Target, the HMA domain of the probable copper-transporting ATPase PacS from Synechococcus elongatus: NQQTLTLRGMGCAACAGRIEALIQALPGVQECSVNFGAEQAQVCYDPALTQVAAIQAAIEAAGYHAF

Starting design, a 94-residue minibinder: GPEASLEEYARAEARFRRLDRLFRRGGSPGEDSLRDLAEIERFLARAGFPPNVRRAARFLLEVAASGERALAESFFRAVHARFRRQLRRVRARQ

Predicted starting complex, target first:
Amino acid sequence: NQQTLTLRGMGCAACAGRIEALIQALPGVQECSVNFGAEQAQVCYDPALTQVAAIQAAIEAAGYHAF
Amino acid sequence: GPEASLEEYARAEARFRRLDRLFRRGGSPGEDSLRDLAEIERFLARAGFPPNVRRAARFLLEVAASGERALAESFFRAVHARFRRQLRRVRARQ
């Protein structure tokens, strides 16, 4: 499955790299690309292993917001 | 490259367990914890974990050292889950 998430709480371009690395490491996430300028993450994930709500929760726990 | 031994996995597991206890108590990583994180990063590289897991471990060490506890905990939980999955696979080969 593919999902685009709107991200809030990124203060700079370096934060985008951190969030990208975090999402790419989450269980069930296959690929992730974060675009700082668009404030969006494009996420490919295996729905047998995870779901969008779990990915959002991990981002929230890290101190960011994902819609 | 050569795979890590079961002894190397056991040493890494002990470090992960100490860090897990620290984060579950709401603690912040100190010097001993930062040492554990550095050794975990070296282990993941030696054991041939995927680049995304190794990158996450590098960020984990960096954000823990800077005092960003919530972000460090999030990185830790992701890396720890990937380690446990691989450890289960390695043990199943026995």
């Amino acid at each position: 499955n593919q999902q685009t998430l709107t991200l809030r709480g990124m203060g700079c371009a370096a934060c985008a790299g951190r969030i990208e690395a975090l999402i790419q490491a989450l269980p069930g996430v296959q690929e992730c690309s974060v675009n700082f300028g668009a404030e969006q993450a494009q996420v490919c994930y295996d729905p047998a292993l995870t779901q969008v709500a779990a990915i959002q929760a991990a981002i929230e726990a890290a101190g960011y917001h994902a819609f | 490259g050569p795979e890590a031994s079961l002894e190397e996995y056991a040493r890494a597991e002990a470090r992960f367990r100490r860090l897990d206890r620290l984060f579950r108590r709401g603690g912040s990583p100190g010097e001993d914890s930062l040492r554990d994180l550095a050794e975990i990063e070296r282990f993941l590289a030696r054991a041939g974990f995927p680049p995304n897991v190794r990158r996450a471990a590098r960020f984990l060490l960096e954000v823990a050292a800077s005092g960003e506890r919530a972000l460090a905990e999030s990185f830790f939980r992701a890396v720890h889950a990937r380690f446990r999955r691989q450890l289960r696979r390695v043990r199943a080969r026995q």

The site on the target comprised two helical stretches, G17 to A25 and A58 to A62, with loop residues L26, P27 and Y64. The binder met it mainly through helices 3 and 4. Binder F59, V63, L71, S74, F75 and A78 supplied packing, while N52, R55, E68 and R82 made hydrogen bonds or salt bridges. All structures were modeled, so every contact and binding effect below is a prediction rather than a measurement. Each mutant was built on the baseline, the best design up to that point, and residues belong to the binder unless marked as the target's.

## Mutant 1: F59→I/A78→S

For the F59→I/A78→S mutant, predicted affinity declined sharply. On helix 3, F59 had packed against target R18 and A21, which isoleucine only grazed. On helix 4, serine at 78 kept alanine's contact with target A25 but lost target L26. A hydroxyl may suit this nonpolar patch poorly, although this mutant alone could not separate the edits.

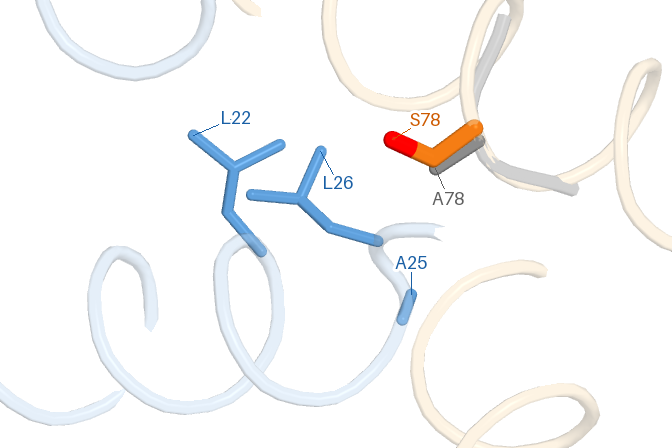
A78→S beside target L22, A25 and L26, with the old side chain gray, the new one orange and target residues blue. Dashes in these pictures mark polar contacts in a single prediction; the text goes by what most predictions agree on, which may be fewer bonds.

## Mutant 2: A78→W

The A78→W mutant was predicted to bind far less tightly than the baseline. Alanine had fitted against target A25 and L26, whereas the tryptophan mutant could not be placed reliably. The indole was probably too large for the space.

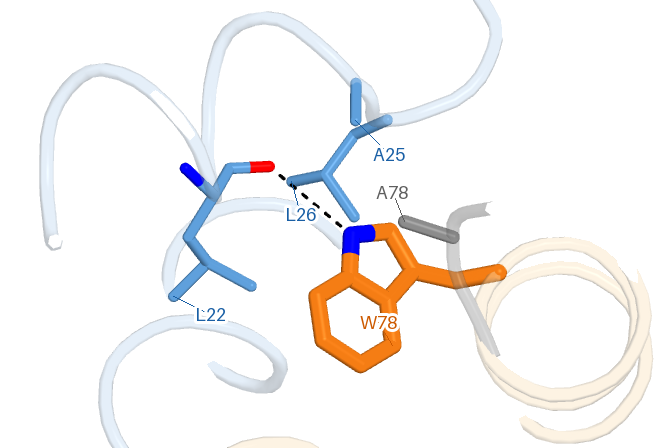
A78→W with target L22, A25 and L26.

## Mutant 3: F59→I

F59→I alone was predicted to benefit binding and became the baseline. Packing on target R18 and A21 again dwindled to a light touch, but R55 gained a hydrogen bond to the backbone of target G17. Removing the ring may have let neighboring residues settle better. The result also implicated A78→S in the first mutant's decline.

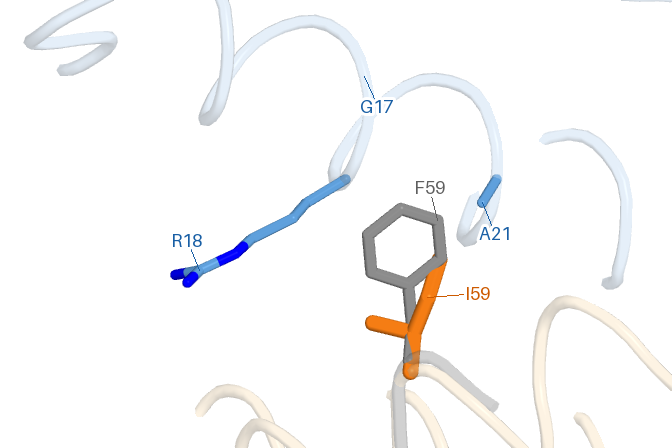
F59→I with target G17, R18 and A21.

## Mutant 4: R55→L/E68→H

The predicted outcome for R55→L/E68→H was a large loss of affinity. R55, on helix 3, had packed on target A21 and hydrogen-bonded to target G17 and Q24, while E68, in the following loop, had formed a salt bridge with target R18. Leucine cannot make those bonds and histidine lacks the negative charge. No dependable pose emerged, and either edit could have been responsible.

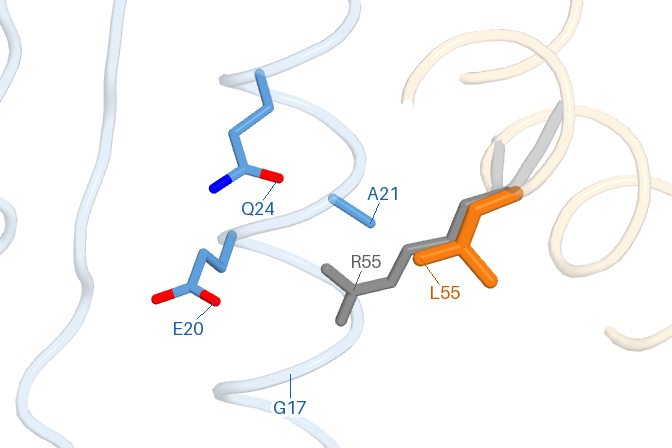
R55→L, laid onto the earlier design's pose, with target G17, E20, A21 and Q24.

## Mutant 5: A70→I/R82→W

With A70→I/R82→W, both on helix 4, predicted binding was diminished. Isoleucine turned a marginal contact with target A62 into packing. However, R82 had hydrogen-bonded to the backbone of target Q24, A25 and L26, and tryptophan kept only the A25 bond. A78 also lost target L26. These losses may have outweighed the added packing.

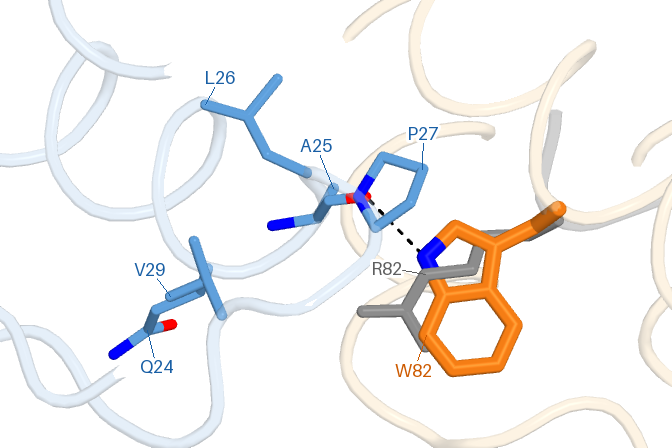
R82→W with target Q24, A25, L26, P27 and V29.

## Mutant 6: S66→D

S66→D left predicted affinity about the same and was not kept. Serine, at the end of helix 3, had no stable target contact. Aspartate only brushed target R18, forming no salt bridge despite the complementary charge.

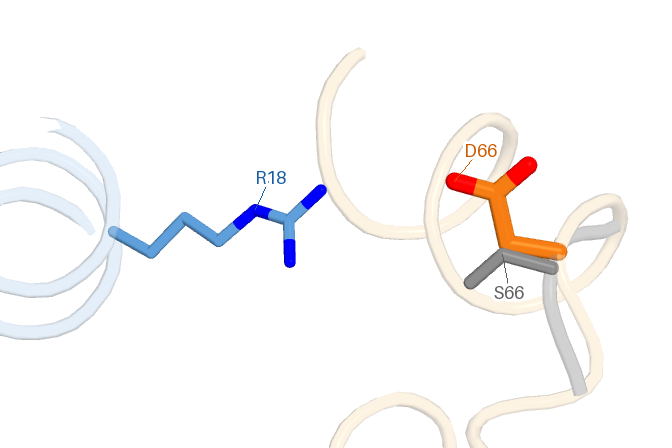
S66→D with target R18.

## Mutant 7: E68→Q

For the E68→Q mutant, predicted affinity declined. The salt bridge to target R18 gave way to a faint contact, and a new hydrogen bond from S74 to the backbone of target A61 did not compensate. Since glutamine is close to glutamate in size, the charge appeared to be what mattered.

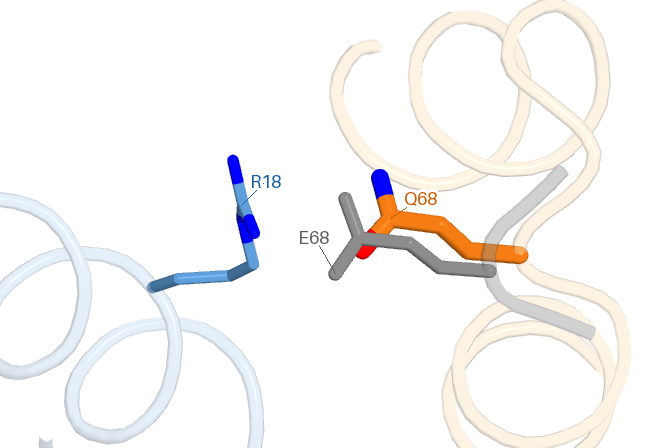
E68→Q with target R18.

## Mutant 8: S74→I/A81→R

The S74→I/A81→R mutant was predicted to bind much more weakly than the baseline. S74 had packed on target L22 and A62 and hydrogen-bonded to the A62 backbone, while A81, further along helix 4, had just reached target P27. The mutant's placement was uncertain. Both edits added bulk facing the target, so either may have crowded the interface.

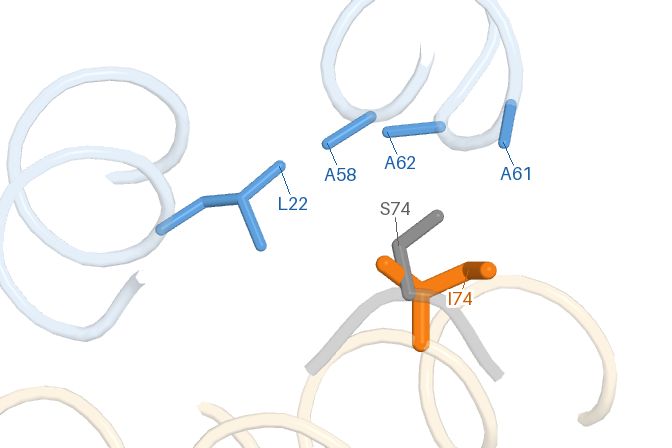
S74→I with target L22, A58, A61 and A62.

## Mutant 9: S74→A

S74→A was predicted to favor binding and was carried forward alongside F59→I. Alanine preserved the packing on target L22 and A62 while giving up the hydrogen bond. Burying a hydroxyl here may have cost more than that bond returned, and alanine also suits a helix better than serine does.

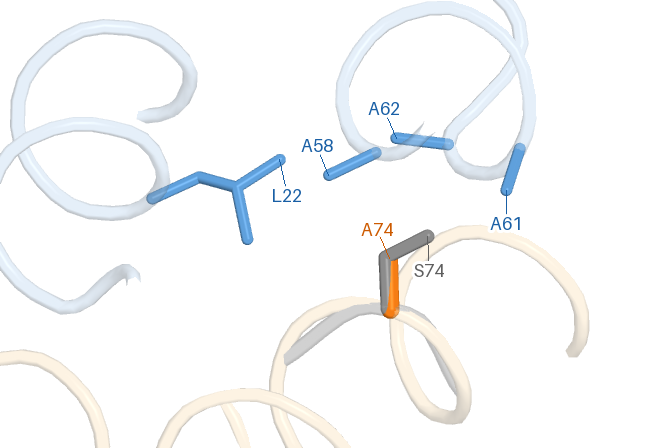
S74→A with target L22, A58, A61 and A62.

## Mutant 10: V63→T

The predicted outcome for V63→T was essentially no change in affinity, and the baseline stood. By now V63, on helix 3, made only glancing contact with target R18, as did the similarly shaped threonine. R55 lost its salt bridge to target E20 without evident cost.

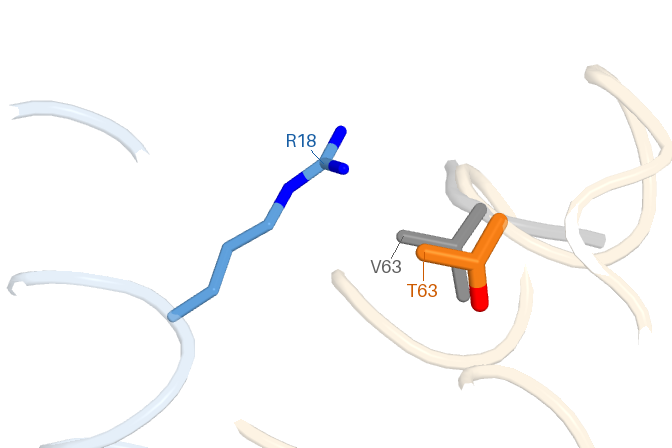
V63→T with target R18.

## Mutant 11: S66→D

When S66→D was examined on the newer baseline, predicted binding was again largely unaffected. Aspartate skimmed target R18 where serine had made no lasting contact, suggesting that this position lay too far out to contribute.

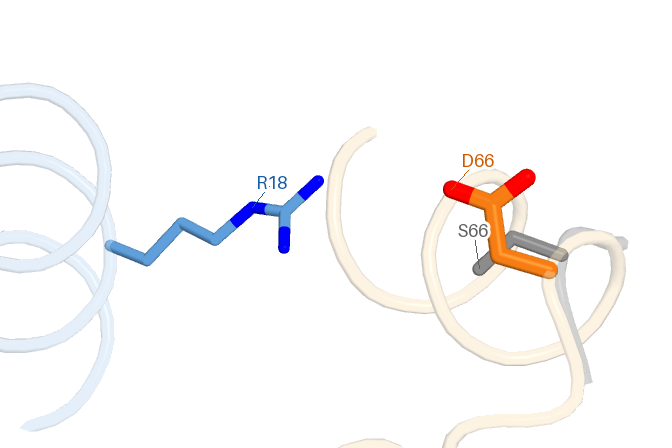
S66→D with target R18.

## Mutant 12: E68→R

E68→R greatly lowered predicted affinity. The edit replaced the salt-bridge partner of target R18 with a like charge, and the model found no convincing pose. Repulsion would explain why reversing the charge cost more than neutralizing it had.

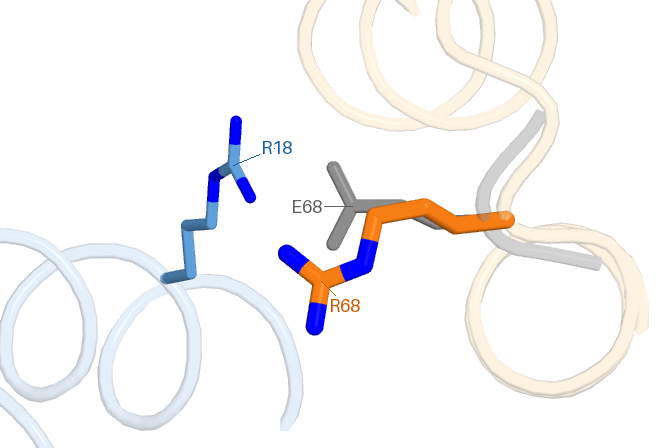
E68→R, laid onto the earlier design's pose, with target R18.

## Mutant 13: A56→V/R85→M

For the A56→V/R85→M mutant, predicted affinity fell steeply. On helix 3, valine packed on target A21 and A25, which alanine had scarcely reached. On helix 4, methionine traded arginine's contact with target L49 for target P27. Although L71 and F75 each gained a contact, A74 lost target L22, F75 lost target A21 and A78 lost target A25. Valine may have wedged helix 4 out of place, but neither edit was tested alone.

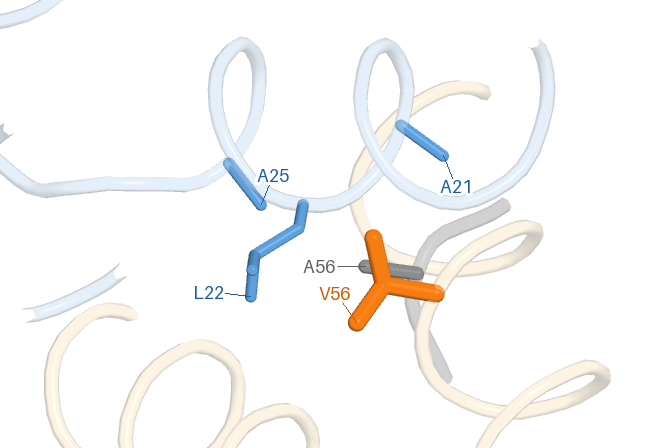
A56→V with target A21, L22 and A25.

## Mutant 14: F75→W/R85→M

The F75→W/R85→M mutant was predicted to bind far less tightly than the baseline. F75, on helix 4, had rested on target A21 and L22, and R85 on target L49. The new complex could not be modeled with confidence. Tryptophan may have overfilled the center of the interface, though R85→M, shared with the previous mutant, could also have contributed.

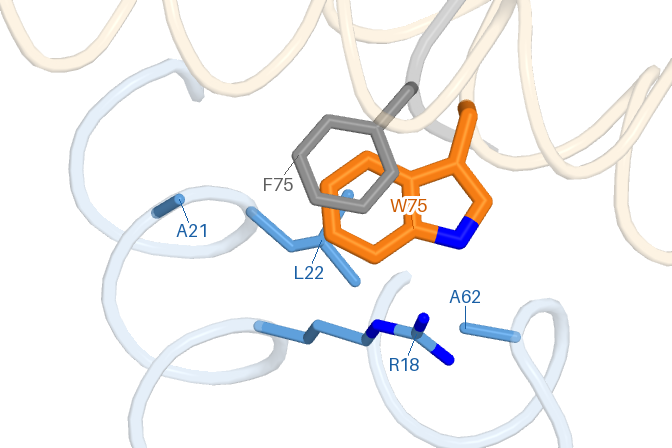
F75→W with target R18, A21, L22 and A62.

## Mutant 15: R82→N/R85→I

R82→N/R85→I was predicted to benefit binding, and both edits entered the baseline. R82 had hydrogen-bonded to the backbone of target Q24, A25, L26 and V29, whereas asparagine bonded only to A25. Isoleucine at 85 packed on target P27 instead of target L49. F75 regained target R18, while R55 lost its salt bridge to target E20 and A78 lost target L26.

The contacts alone did not explain the gain. Shorter side chains may have fitted this loop with less cost in flexibility than two arginines, but neither edit could be credited separately.

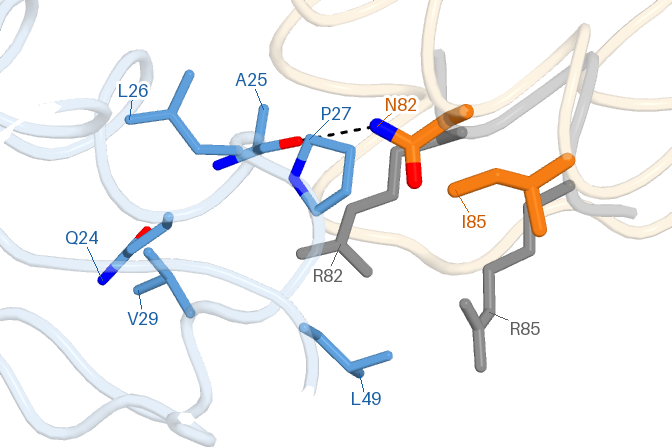
R82→N/R85→I with target Q24, A25, L26, P27, V29 and L49.

## Mutant 16: V63→T

The predicted outcome for V63→T on this baseline was again little change in affinity, and valine was retained. Both side chains only grazed target R18, and new packing of L71 on target Y64 brought no clear advantage.

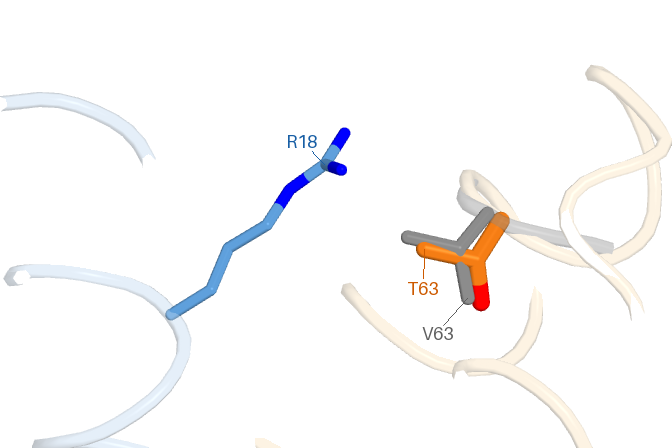
V63→T with target R18.

## Mutant 17: N82→L

With N82→L, predicted binding was diminished. Leucine packed on target A25 and P27 but could not reproduce the hydrogen bond to the A25 backbone, and F75 lost target R18. At similar size, a polar group seemed more useful here than nonpolar packing.

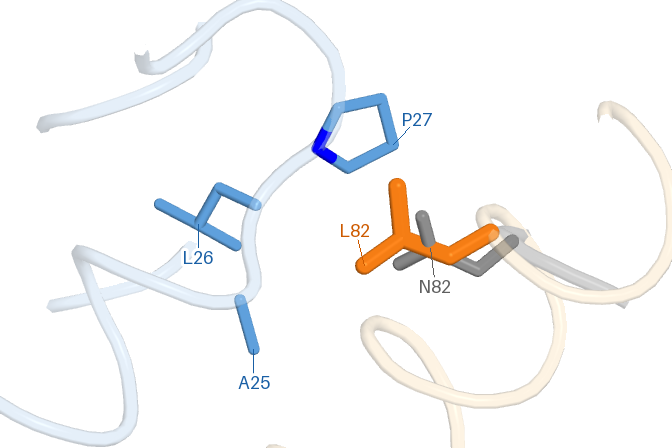
N82→L with target A25, L26 and P27.

## Mutant 18: V63→W

V63→W lowered predicted affinity substantially. Valine's light contact with target R18 vanished, tryptophan found no steady partner, and F75 also lost target R18. These modest changes did not account for so large a drop, though the bulky ring may have disturbed the binder's own packing.

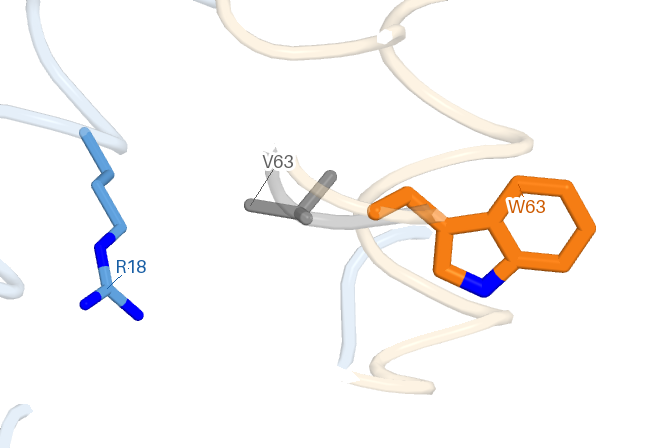
V63→W with target R18.

## Mutant 19: N82→V

For the N82→V mutant, predicted affinity dropped markedly. Valine gave up the hydrogen bond to target A25 and packed only on target P27. Its shorter reach and poorer helix propensity may explain why it fared worse than leucine.

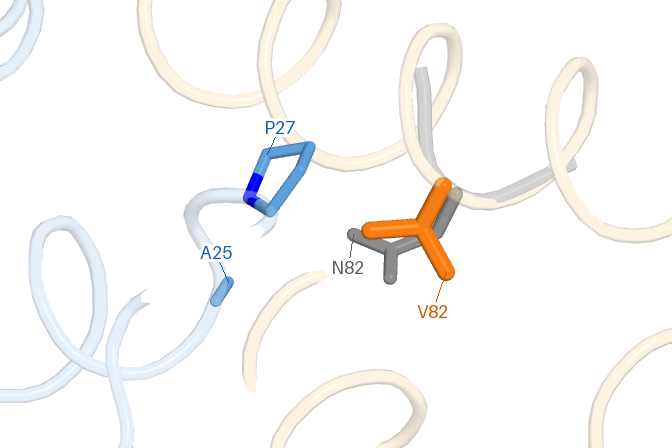
N82→V with target A25 and P27.

## What the target favored

The best design was mutant 15, carrying F59→I/S74→A/R82→N/R85→I. It had a confidently modeled interface and was predicted to bind far better than the starting design.

Final sequence: GPEASLEEYARAEARFRRLDRLFRRGGSPGEDSLRDLAEIERFLARAGFPPNVRRAARILLEVAASGERALAEAFFRAVHANFRIQLRRVRARQ

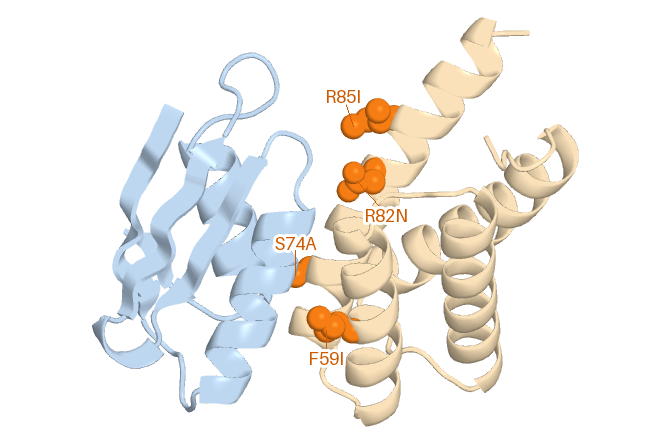
The final complex, with the target pale blue, the binder pale orange and side chains that differ from the start as orange spheres.

The predictions favored a compact nonpolar face on helix 4, with F75 against target R18, A21 and L22, flanked by alanines at 74 and 78 against target L22, A62 and A25. L71 packed on target R18, A81 and I85 covered target P27, and isoleucine was preferred to phenylalanine at 59.

Around this face, the models favored a negative charge at 68 for target R18 and a hydrogen-bond donor such as asparagine at 82 for the backbone of target A25. N52 and R55 supplied hydrogen bonds to target Q24. Threonine at 63 and aspartate at 66 were tolerated without benefit.

The predictions argued against serine at 74 or 78, tryptophan at 63 or 78, neutralizing or reversing the charge at 68, and leucine or valine at 82. Larger side chains at 56, 70, 74, 75 and 81 also fared poorly, but were tested only in paired edits.